# Substitutions in a nanobody against a GFA family protein

The target was a GFA family protein from unclassified Salinisphaera.

Target sequence: MIEGGCLCGAVRYAIAGALADIQVCHCRSCQKAQGTAFATNIPVARDCFEWRRGQAEICDYESSPGKHRLFCGRCGSPLISRRDDAPDAARVRAGTLDAPVHARIASQAFVAETPCWWPPAADVVCFDGARSETGG

Starting nanobody, numbered sequentially along the chain: EVQLLESGGGLVQPGGSLRLSCAASGRTSNIVVMAWFRQAPGKERELVSEIRFLGGTNYADSVKGRFTISRDNSKNTLYLQMNSLKPEDTAVYYCNARSYEGIESYDYWGQGTLVTVSS

Modelled complex:
């Protein structure tokens, strides 16, 4: 079982099973939501994700229709995002996981939106826009 | 590859009690949710109760306060304590286990055990 939470400790969560690899997003919305050049996202099935405490402290910001960004209302730590049209999964911010984190970055999306002060990693699969699924 | 074997069904009078068991074997370490479903004649299979990996439970409204789901992780066994049974609880009861590999889910089902509540 894998655990994580916000900076202040008021919100905690648990993940069942092994972590998927990290998907990075450089889009402008992720930059603003994170206050950095990108967001780090680990897709987690909803059944494998549970809040352990502090659910009443969680703020839910609908940044576009059906896209929800959840963060700690006490300290501001971004925690997860989810979509109404994909209710079976959450996307967990990798930086909120307890150490050690054994997942690695597997892809970077929206690299065309990367700010000029931050170059994307050269040895990882990159997409100019949204991540394309392989095999399709 | 999870195998589920239900037991504990039978005939009982209204107001009576039964305890169902579901023994899980095989690759049980990836099981995230276990549940009881039931199917009455001519009706669709419906969720009765579930228990999640942190022990959180959920119950159908029709059984709240009368049924209790529990899990013994040391025995890989799921239980359903059924009290205050009513004729409308008559159904085949199925054990379900849901496992995950990454974001891919796999559902496993038992053979079912018949519960008959009749006066």
């Amino acid at each position: 079982m894998i655990e994580g939470g916000c900076l202040c400790g008021a919100v905690r969560y648990a993940i069942a099973g092994a972590l998927a690899d990290i998907q990075v997003c450089h889009c402008r919305s992720c930059q603003k939501a994170q206050g950095t050049a990108f967001a780090t996202n680990i897709p987690v099935a909803r059944d494998c994700f549970e809040w352990r405490r502090g659910q009443a402290e969680i703020c839910d910001y609908e940044s576009s229709p059906g896209k929800h960004r959840l963060f700690c209302g006490r300290c501001g730590s971004p925690l997860i995002s989810r979509r109404d049209d994909a209710p079976d999964a959450a996307r967990v911010r990798a930086g909120t996981l307890d150490a050690p984190v054994h997942a690695r970055i597997a892809s970077q999306a929206f690299v065309a939106e990367t700010p000029c002060w931050w170059p994307p990693a050269a040895d990882v699969v990159c997409f100019d826009g949204a991540r394309s699924e392989t095999g399709g | 590859e999870v195998q589920l074997l239900e037991s504990g069904g039978g005939l009982v009078q209204p107001g009576g009690s039964l305890r169902l068991s579901c023994a899980a074997s095989g690759r049980t370490s990836n099981i995230v949710v276990m549940a009881w479903f039931r199917q009455a004649p001519g009706k669709e299979r419906e969720l009765v109760s579930e228990i999640r990996f942190l022990g959180g439970t959920n119950y159908a409204d029709s059984v709240k306060g009368r049924f209790t789901i529990s899990r013994d992780n040391s025995k890989n066994t799921l239980y359903l304590q059924m009290n205050s049974l009513k004729p409308e609880d008559t159904a085949v009861y199925y054990c379900n286990a849901r496992s995950y590999e990454g974001i891919e889910s796999y559902d496993y089902w038992g053979q079912g055990t018949l519960v008959t509540v009749s006066s």

All structures and changes in binding came from computation, and none was measured.

## Trial 1: p.Val32Tyr

The predicted grip of the p.Val32Tyr variant loosened greatly relative to the starting nanobody, which remained the working design. In CDR1, Val32 had nestled against target Ala16, Asp47 and Cys48. The variant could not be placed reliably, perhaps because tyrosine was too bulky for that space.

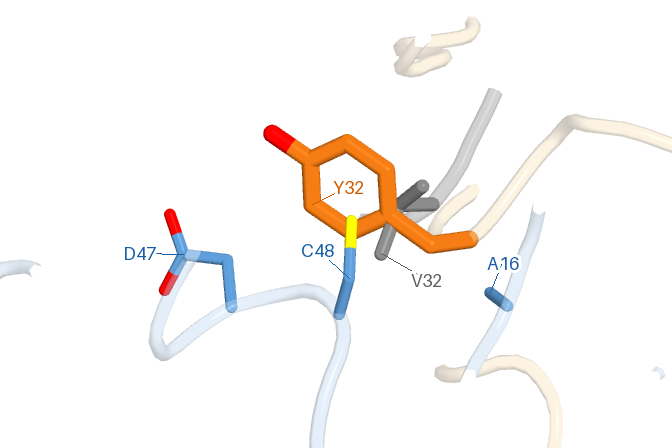
The p.Val32Tyr site, with the old side chain in gray, the new one in orange and target Ala16, Asp47 and Cys48 in blue. Dashes in these pictures mark polar contacts in a single prediction; the text counts only contacts that most of the models share.

## Trial 2: p.Arg98Asn and p.Ile103Thr

What p.Arg98Asn and p.Ile103Thr did to predicted binding was weaken it severely. In CDR3, Arg98 had formed a salt bridge with target Asp47, and Ile103 had touched target Pro43. No dependable complex emerged. Losing either the charge or the nonpolar surface could have mattered, and neither substitution was kept.

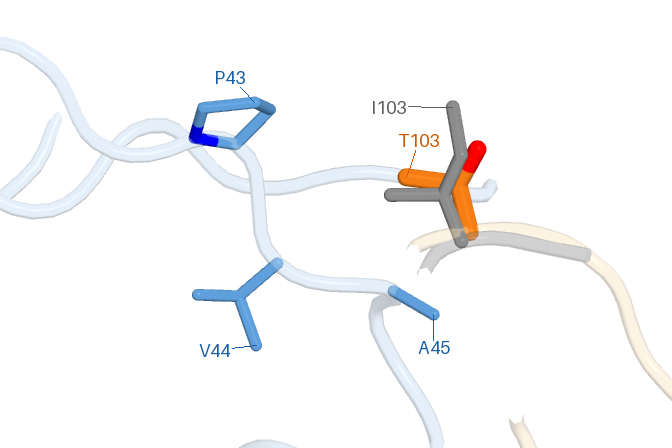
The p.Ile103Thr substitution beside target Pro43, Val44 and Ala45.

## Trial 3: p.Val32Thr and p.Arg52Gly

Together, p.Val32Thr and p.Arg52Gly hurt computed binding badly and were dropped. In CDR2, Arg52 had lain against target Asp47 and Glu50, forming salt bridges with both and a hydrogen bond to the Asp47 backbone. Glycine removed that side chain, while threonine put a hydroxyl into the binder's Val32 packing site. The variant's position was uncertain, and the two effects could not be separated.

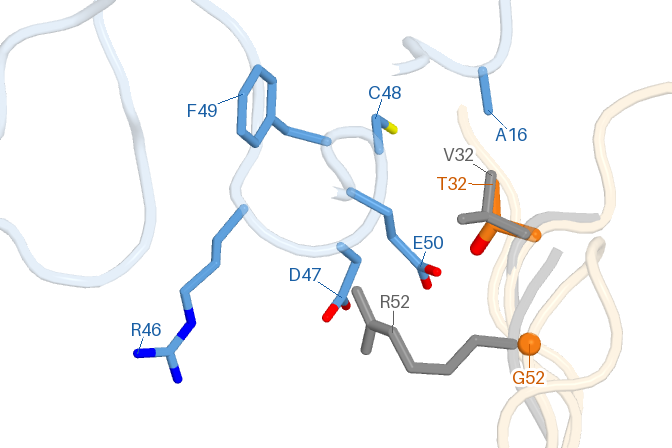
The p.Val32Thr and p.Arg52Gly variant overlaid on the earlier pose, near target Ala16, Asp47, Cys48 and Glu50.

## Trial 4: p.Arg98His

Under p.Arg98His, modelled binding was far worse than in the working design, so arginine stayed. No reliable arrangement was found. Histidine, shorter and mostly uncharged at neutral pH, probably could not sustain the salt bridge to target Asp47.

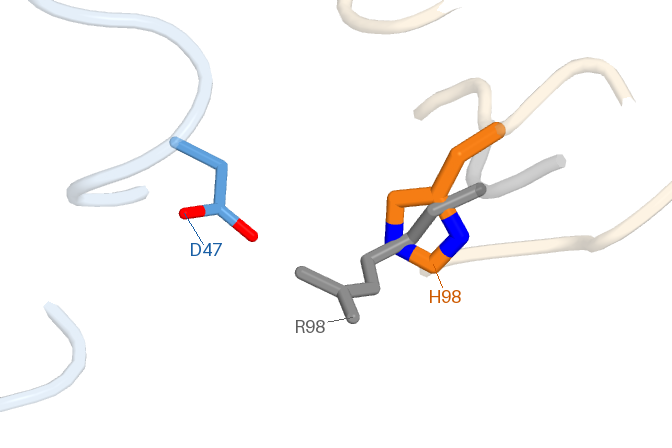
The p.Arg98His substitution next to target Asp47.

## Trial 5: p.Phe53Leu

The p.Phe53Leu variant was flagged as looser in prediction than the working design and was set aside. In CDR2, Phe53 had spread across target Met1, Ala14, Ile15, Ala16, Cys48, Phe49 and Glu50, whereas leucine reached only Met1.

The binder shifted. Its Leu54 left target Ala14 and met Ala16, Cys48 and Phe49, while its Arg52 lost both packing and the salt bridge with target Glu50. Hydrophobicity alone apparently could not replace a broad aromatic ring.

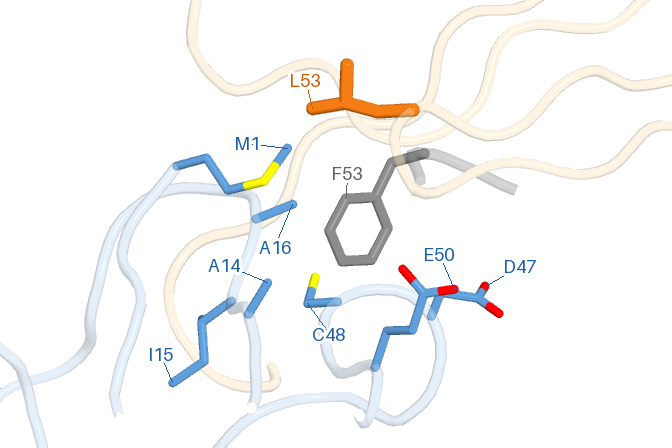
The p.Phe53Leu substitution among target Met1, Ala14, Ile15, Ala16, Cys48 and Glu50.

## Trial 6: p.Arg52Gly

The predicted consequence of p.Arg52Gly was greatly weakened binding, and it was discarded. Glycine offered no side chain to target Asp47 or Glu50, which may explain why no convincing complex formed. This substitution was thus damaging even without p.Val32Thr, whose own effect remained unknown.

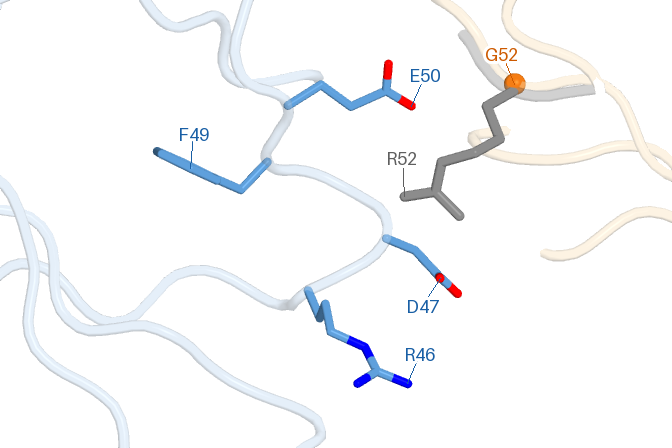
The p.Arg52Gly variant superimposed on the earlier pose, with target Arg46, Asp47, Phe49 and Glu50.

## Trial 7: p.Phe53Gly, p.Leu54Ile and p.Tyr100Arg

With p.Phe53Gly, p.Leu54Ile and p.Tyr100Arg, the computed grip loosened sharply, and the working design stood. Binder Leu54 had rested on target Met1, Ala14 and Glu50, beside the Phe53 ring. In CDR3, Tyr100 had covered target Ala45, Asp47 and Cys48 and hydrogen-bonded to Asp47. The variant's placement was unresolved. Removing both rings was a plausible cause, although no single substitution could be blamed.

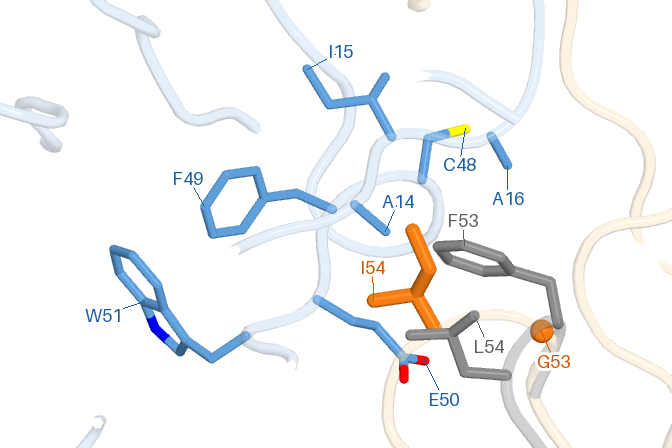
The p.Phe53Gly and p.Leu54Ile sites overlaid on the earlier pose, with target Ala14, Ala16, Cys48, Phe49 and Glu50.

## Trial 8: p.Arg52Trp

What p.Arg52Trp did to modelled binding was weaken it, so it was not retained. Tryptophan still leaned on target Asp47 but made neither the salt bridges nor the backbone hydrogen bond.

As the binder moved, its Val32 and Val33 parted from target Asp47, and its Phe53 from target Ala14. Binder Leu54 gained target Ala16 and Cys48, and binder Tyr100 made a backbone-to-backbone hydrogen bond with target Ala18. These gains seemingly fell short of replacing the polar contacts.

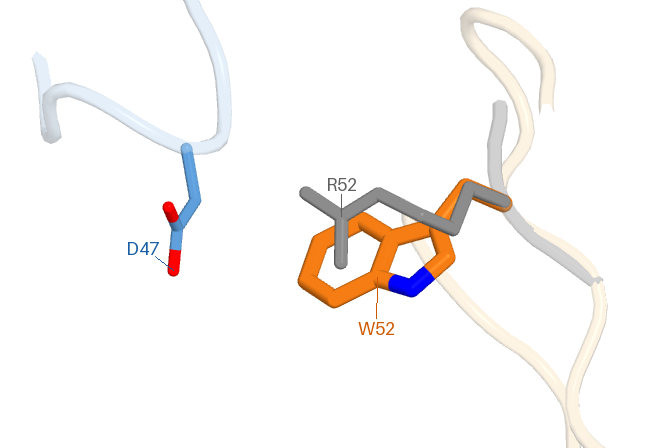
The p.Arg52Trp substitution at target Asp47, with the old binder superimposed on the new pose.

## Trial 9: p.Val32Phe, p.Phe53Asn and p.Leu54Asn

The combination of p.Val32Phe, p.Phe53Asn and p.Leu54Asn hurt predicted binding severely and was abandoned. No trustworthy geometry was available to explain it. Phenylalanine may have crowded target Asp47 and Cys48, or the polar asparagines may have matched poorly with the nonpolar patch around target Met1, Ala14 and Ala16.

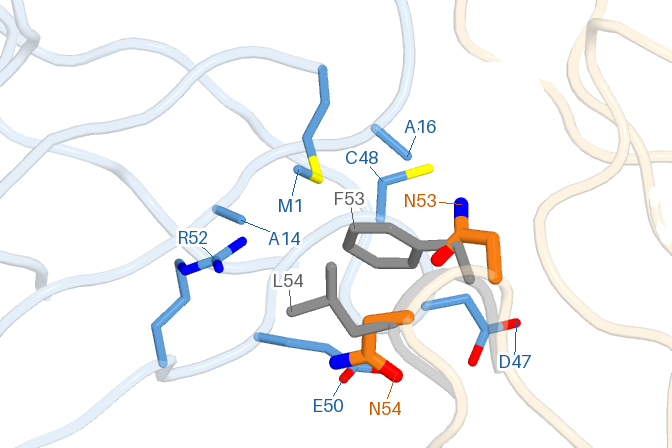
The p.Phe53Asn and p.Leu54Asn sites mapped onto the earlier pose, near target Met1, Ala14, Ala16, Cys48 and Glu50.

## Trial 10: p.Tyr100Asp

Under p.Tyr100Asp, binding was computed to be far worse, and tyrosine stayed. The nanobody had no clear placement. Aspartate removed the ring that had covered target Ala45, Asp47 and Cys48, and its negative charge probably repelled Asp47, formerly a hydrogen-bond partner.

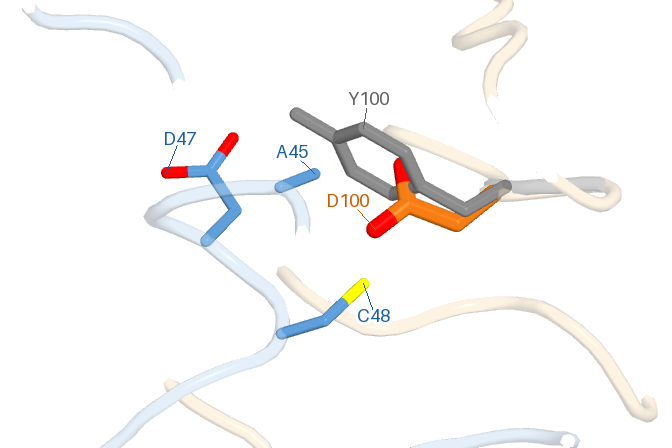
The p.Tyr100Asp variant overlaid on the earlier pose, beside target Ala45, Asp47 and Cys48.

## Trial 11: p.Arg52Ile and p.Ile103Tyr

The pair p.Arg52Ile and p.Ile103Tyr was flagged as much looser than the working design by prediction, and went no further. Its contacts could not be established. Isoleucine had no polar group for target Asp47 or Glu50, which might alone have explained the loss, so the value of tyrosine near target Pro43 remained open.

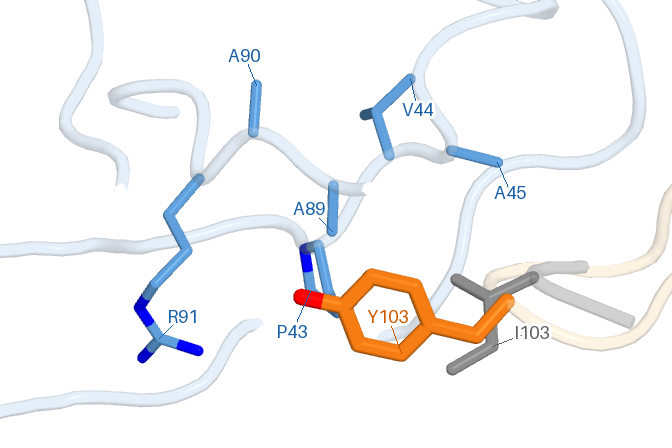
The p.Ile103Tyr substitution near target Pro43, Val44, Ala45 and Ala89.

## Trial 12: p.Arg52Asn

The computed consequence of p.Arg52Asn was much weaker binding, leaving the working design unchanged. No credible complex appeared. Asparagine can hydrogen-bond, but it is short and neutral, and this design had no other salt bridge to target Glu50. That uncompensated loss was a likely cause.

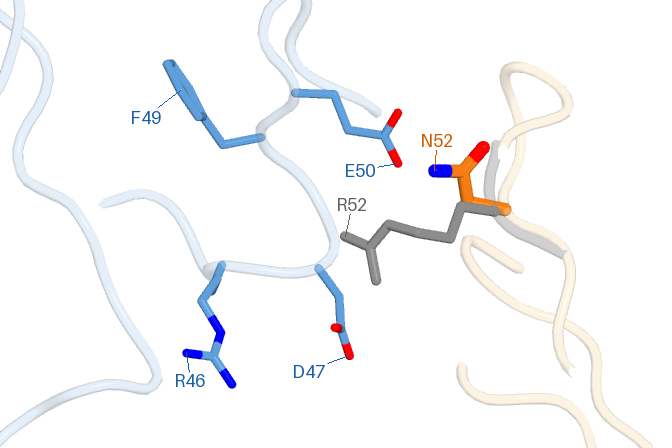
The p.Arg52Asn variant superimposed on the earlier pose, with target Arg46, Asp47, Phe49 and Glu50.

## Trial 13: p.Phe53Lys and p.Tyr100His

The modelled grip of the p.Phe53Lys and p.Tyr100His variant loosened greatly, and neither substitution was adopted. Its orientation was uncertain. Lysine may have brought charge onto the nonpolar patch around target Ile15 and Phe49, while the smaller histidine may have missed tyrosine's hydrogen bond to target Asp47.

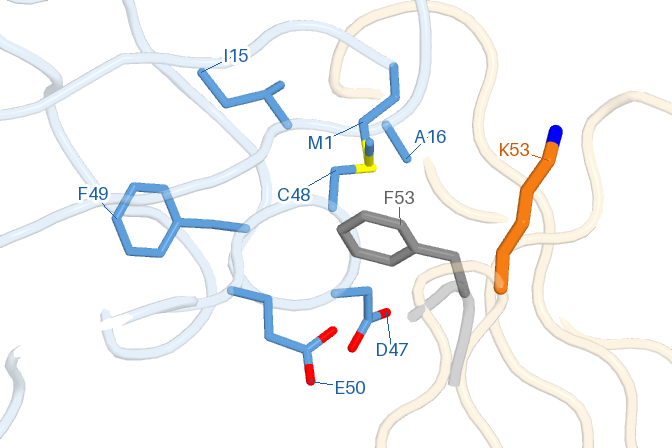
The p.Phe53Lys substitution among target Met1, Ile15, Ala16, Cys48, Phe49 and Glu50.

## Trial 14: p.Ile103Met

What p.Ile103Met did to predicted binding was strengthen it. Isoleucine had touched only target Pro43, whereas methionine also reached Val44, Ala45 and Ala89, all in strands. Its longer, flexible side chain apparently fitted this nonpolar surface well enough to outweigh a lost contact between binder Val32 and target Ala16. The variant became the working design.

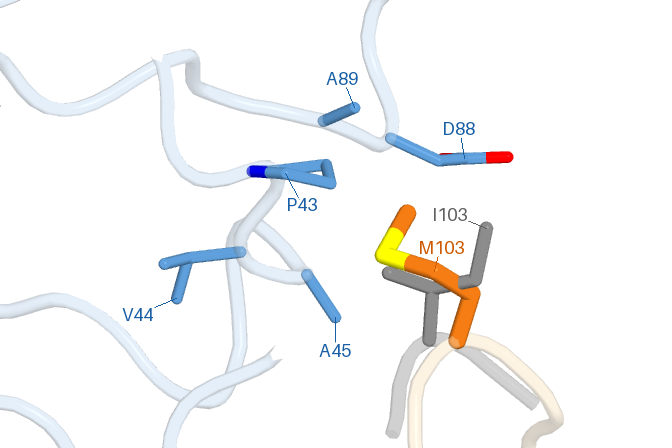
The p.Ile103Met substitution with target Pro43, Val44, Ala45, Asp88 and Ala89.

## Trial 15: p.Glu104Tyr and p.Ser105Arg

Adding p.Glu104Tyr and p.Ser105Arg helped computed binding, and both joined Met103 in the working design. Neither original CDR3 residue had made a lasting target contact, nor did Tyr104. Arg105, however, formed a salt bridge with target Asp47, while binder Arg52 stopped packing against that residue but kept its polar bonds.

The new bridge was the visible explanation. Removing a glutamate from a loop facing an acidic site might also have helped, and neither substitution was tested alone.

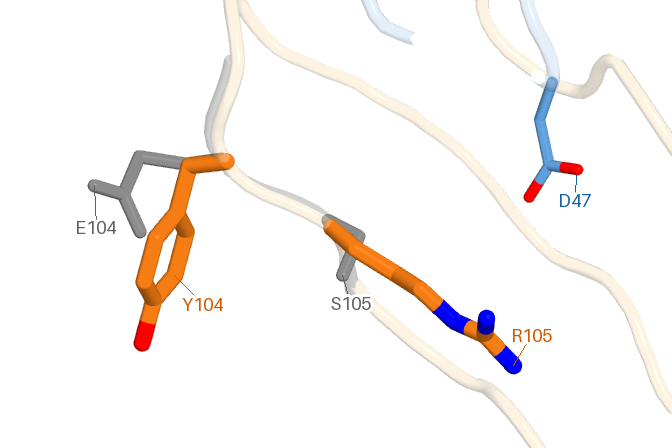
The p.Glu104Tyr and p.Ser105Arg substitutions with target Asp47.

## Trial 16: p.Asn30Asp, p.Arg52Asn and p.Gly56Arg

Under p.Asn30Asp, p.Arg52Asn and p.Gly56Arg, predicted binding was better, and all three were kept. Binder position 30 made no persistent contact before or after. Asn52 gave up arginine's interactions with target Asp47 and Glu50 for a hydrogen bond to Glu50. Where binder Gly56 had made no stable contact, Arg56 lay against target Glu50, formed a salt bridge with it and hydrogen-bonded to the target Trp51 backbone.

Alone, p.Arg52Asn had been very damaging in trial 12. Here Arg56 plausibly took over at Glu50 while Arg105 supported Asp47, although the individual contributions were not isolated.

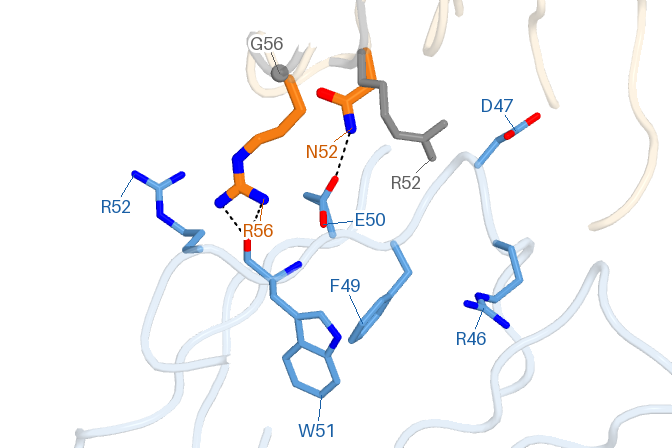
The binder substitutions p.Arg52Asn and p.Gly56Arg beside target Asp47, Phe49, Glu50 and Trp51.

## The final design and what the target favored

The best design came from trial 16 and carried p.Asn30Asp, p.Arg52Asn, p.Gly56Arg, p.Ile103Met, p.Glu104Tyr and p.Ser105Arg. It was predicted to bind far better than the starting nanobody, through a confidently modelled interface.

Final sequence: EVQLLESGGGLVQPGGSLRLSCAASGRTSDIVVMAWFRQAPGKERELVSEINFLGRTNYADSVKGRFTISRDNSKNTLYLQMNSLKPEDTAVYYCNARSYEGMYRYDYWGQGTLVTVSS

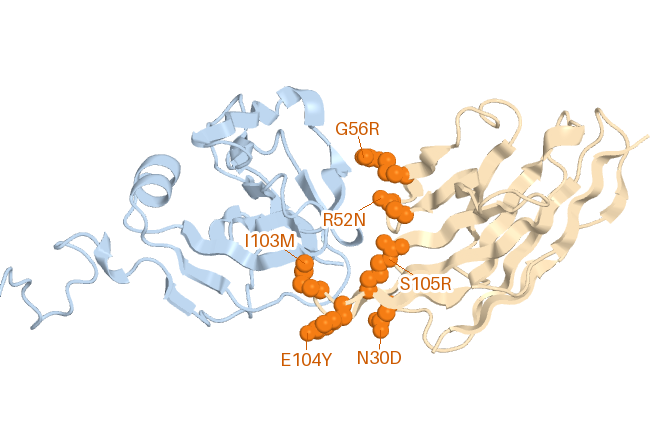
The whole final complex, with the target in pale blue, the binder in pale orange and side chains that differ from the start as orange spheres.

The predictions favored positive partners for both target Asp47 and Glu50. Binder Arg98 and Arg105 served Asp47, while Arg56 served Glu50 alongside a hydrogen bond from Asn52.

Around these charges, they favored close packing. Aromatic Phe53 and neighboring Leu54 covered the target patch around Met1 and Ala14. Tyr100 and the compact Val32 and Val33 met the target helix at Asp47, and flexible Met103 extended over target Pro43 to Ala45 and Ala89.

They argued against tyrosine's bulk at binder position 32, trading the ring at 53 for leucine, losing the charge at 98 and placing an acid at 100. Giving up Arg52 was tolerated only in a design where other arginines paired with both target acids.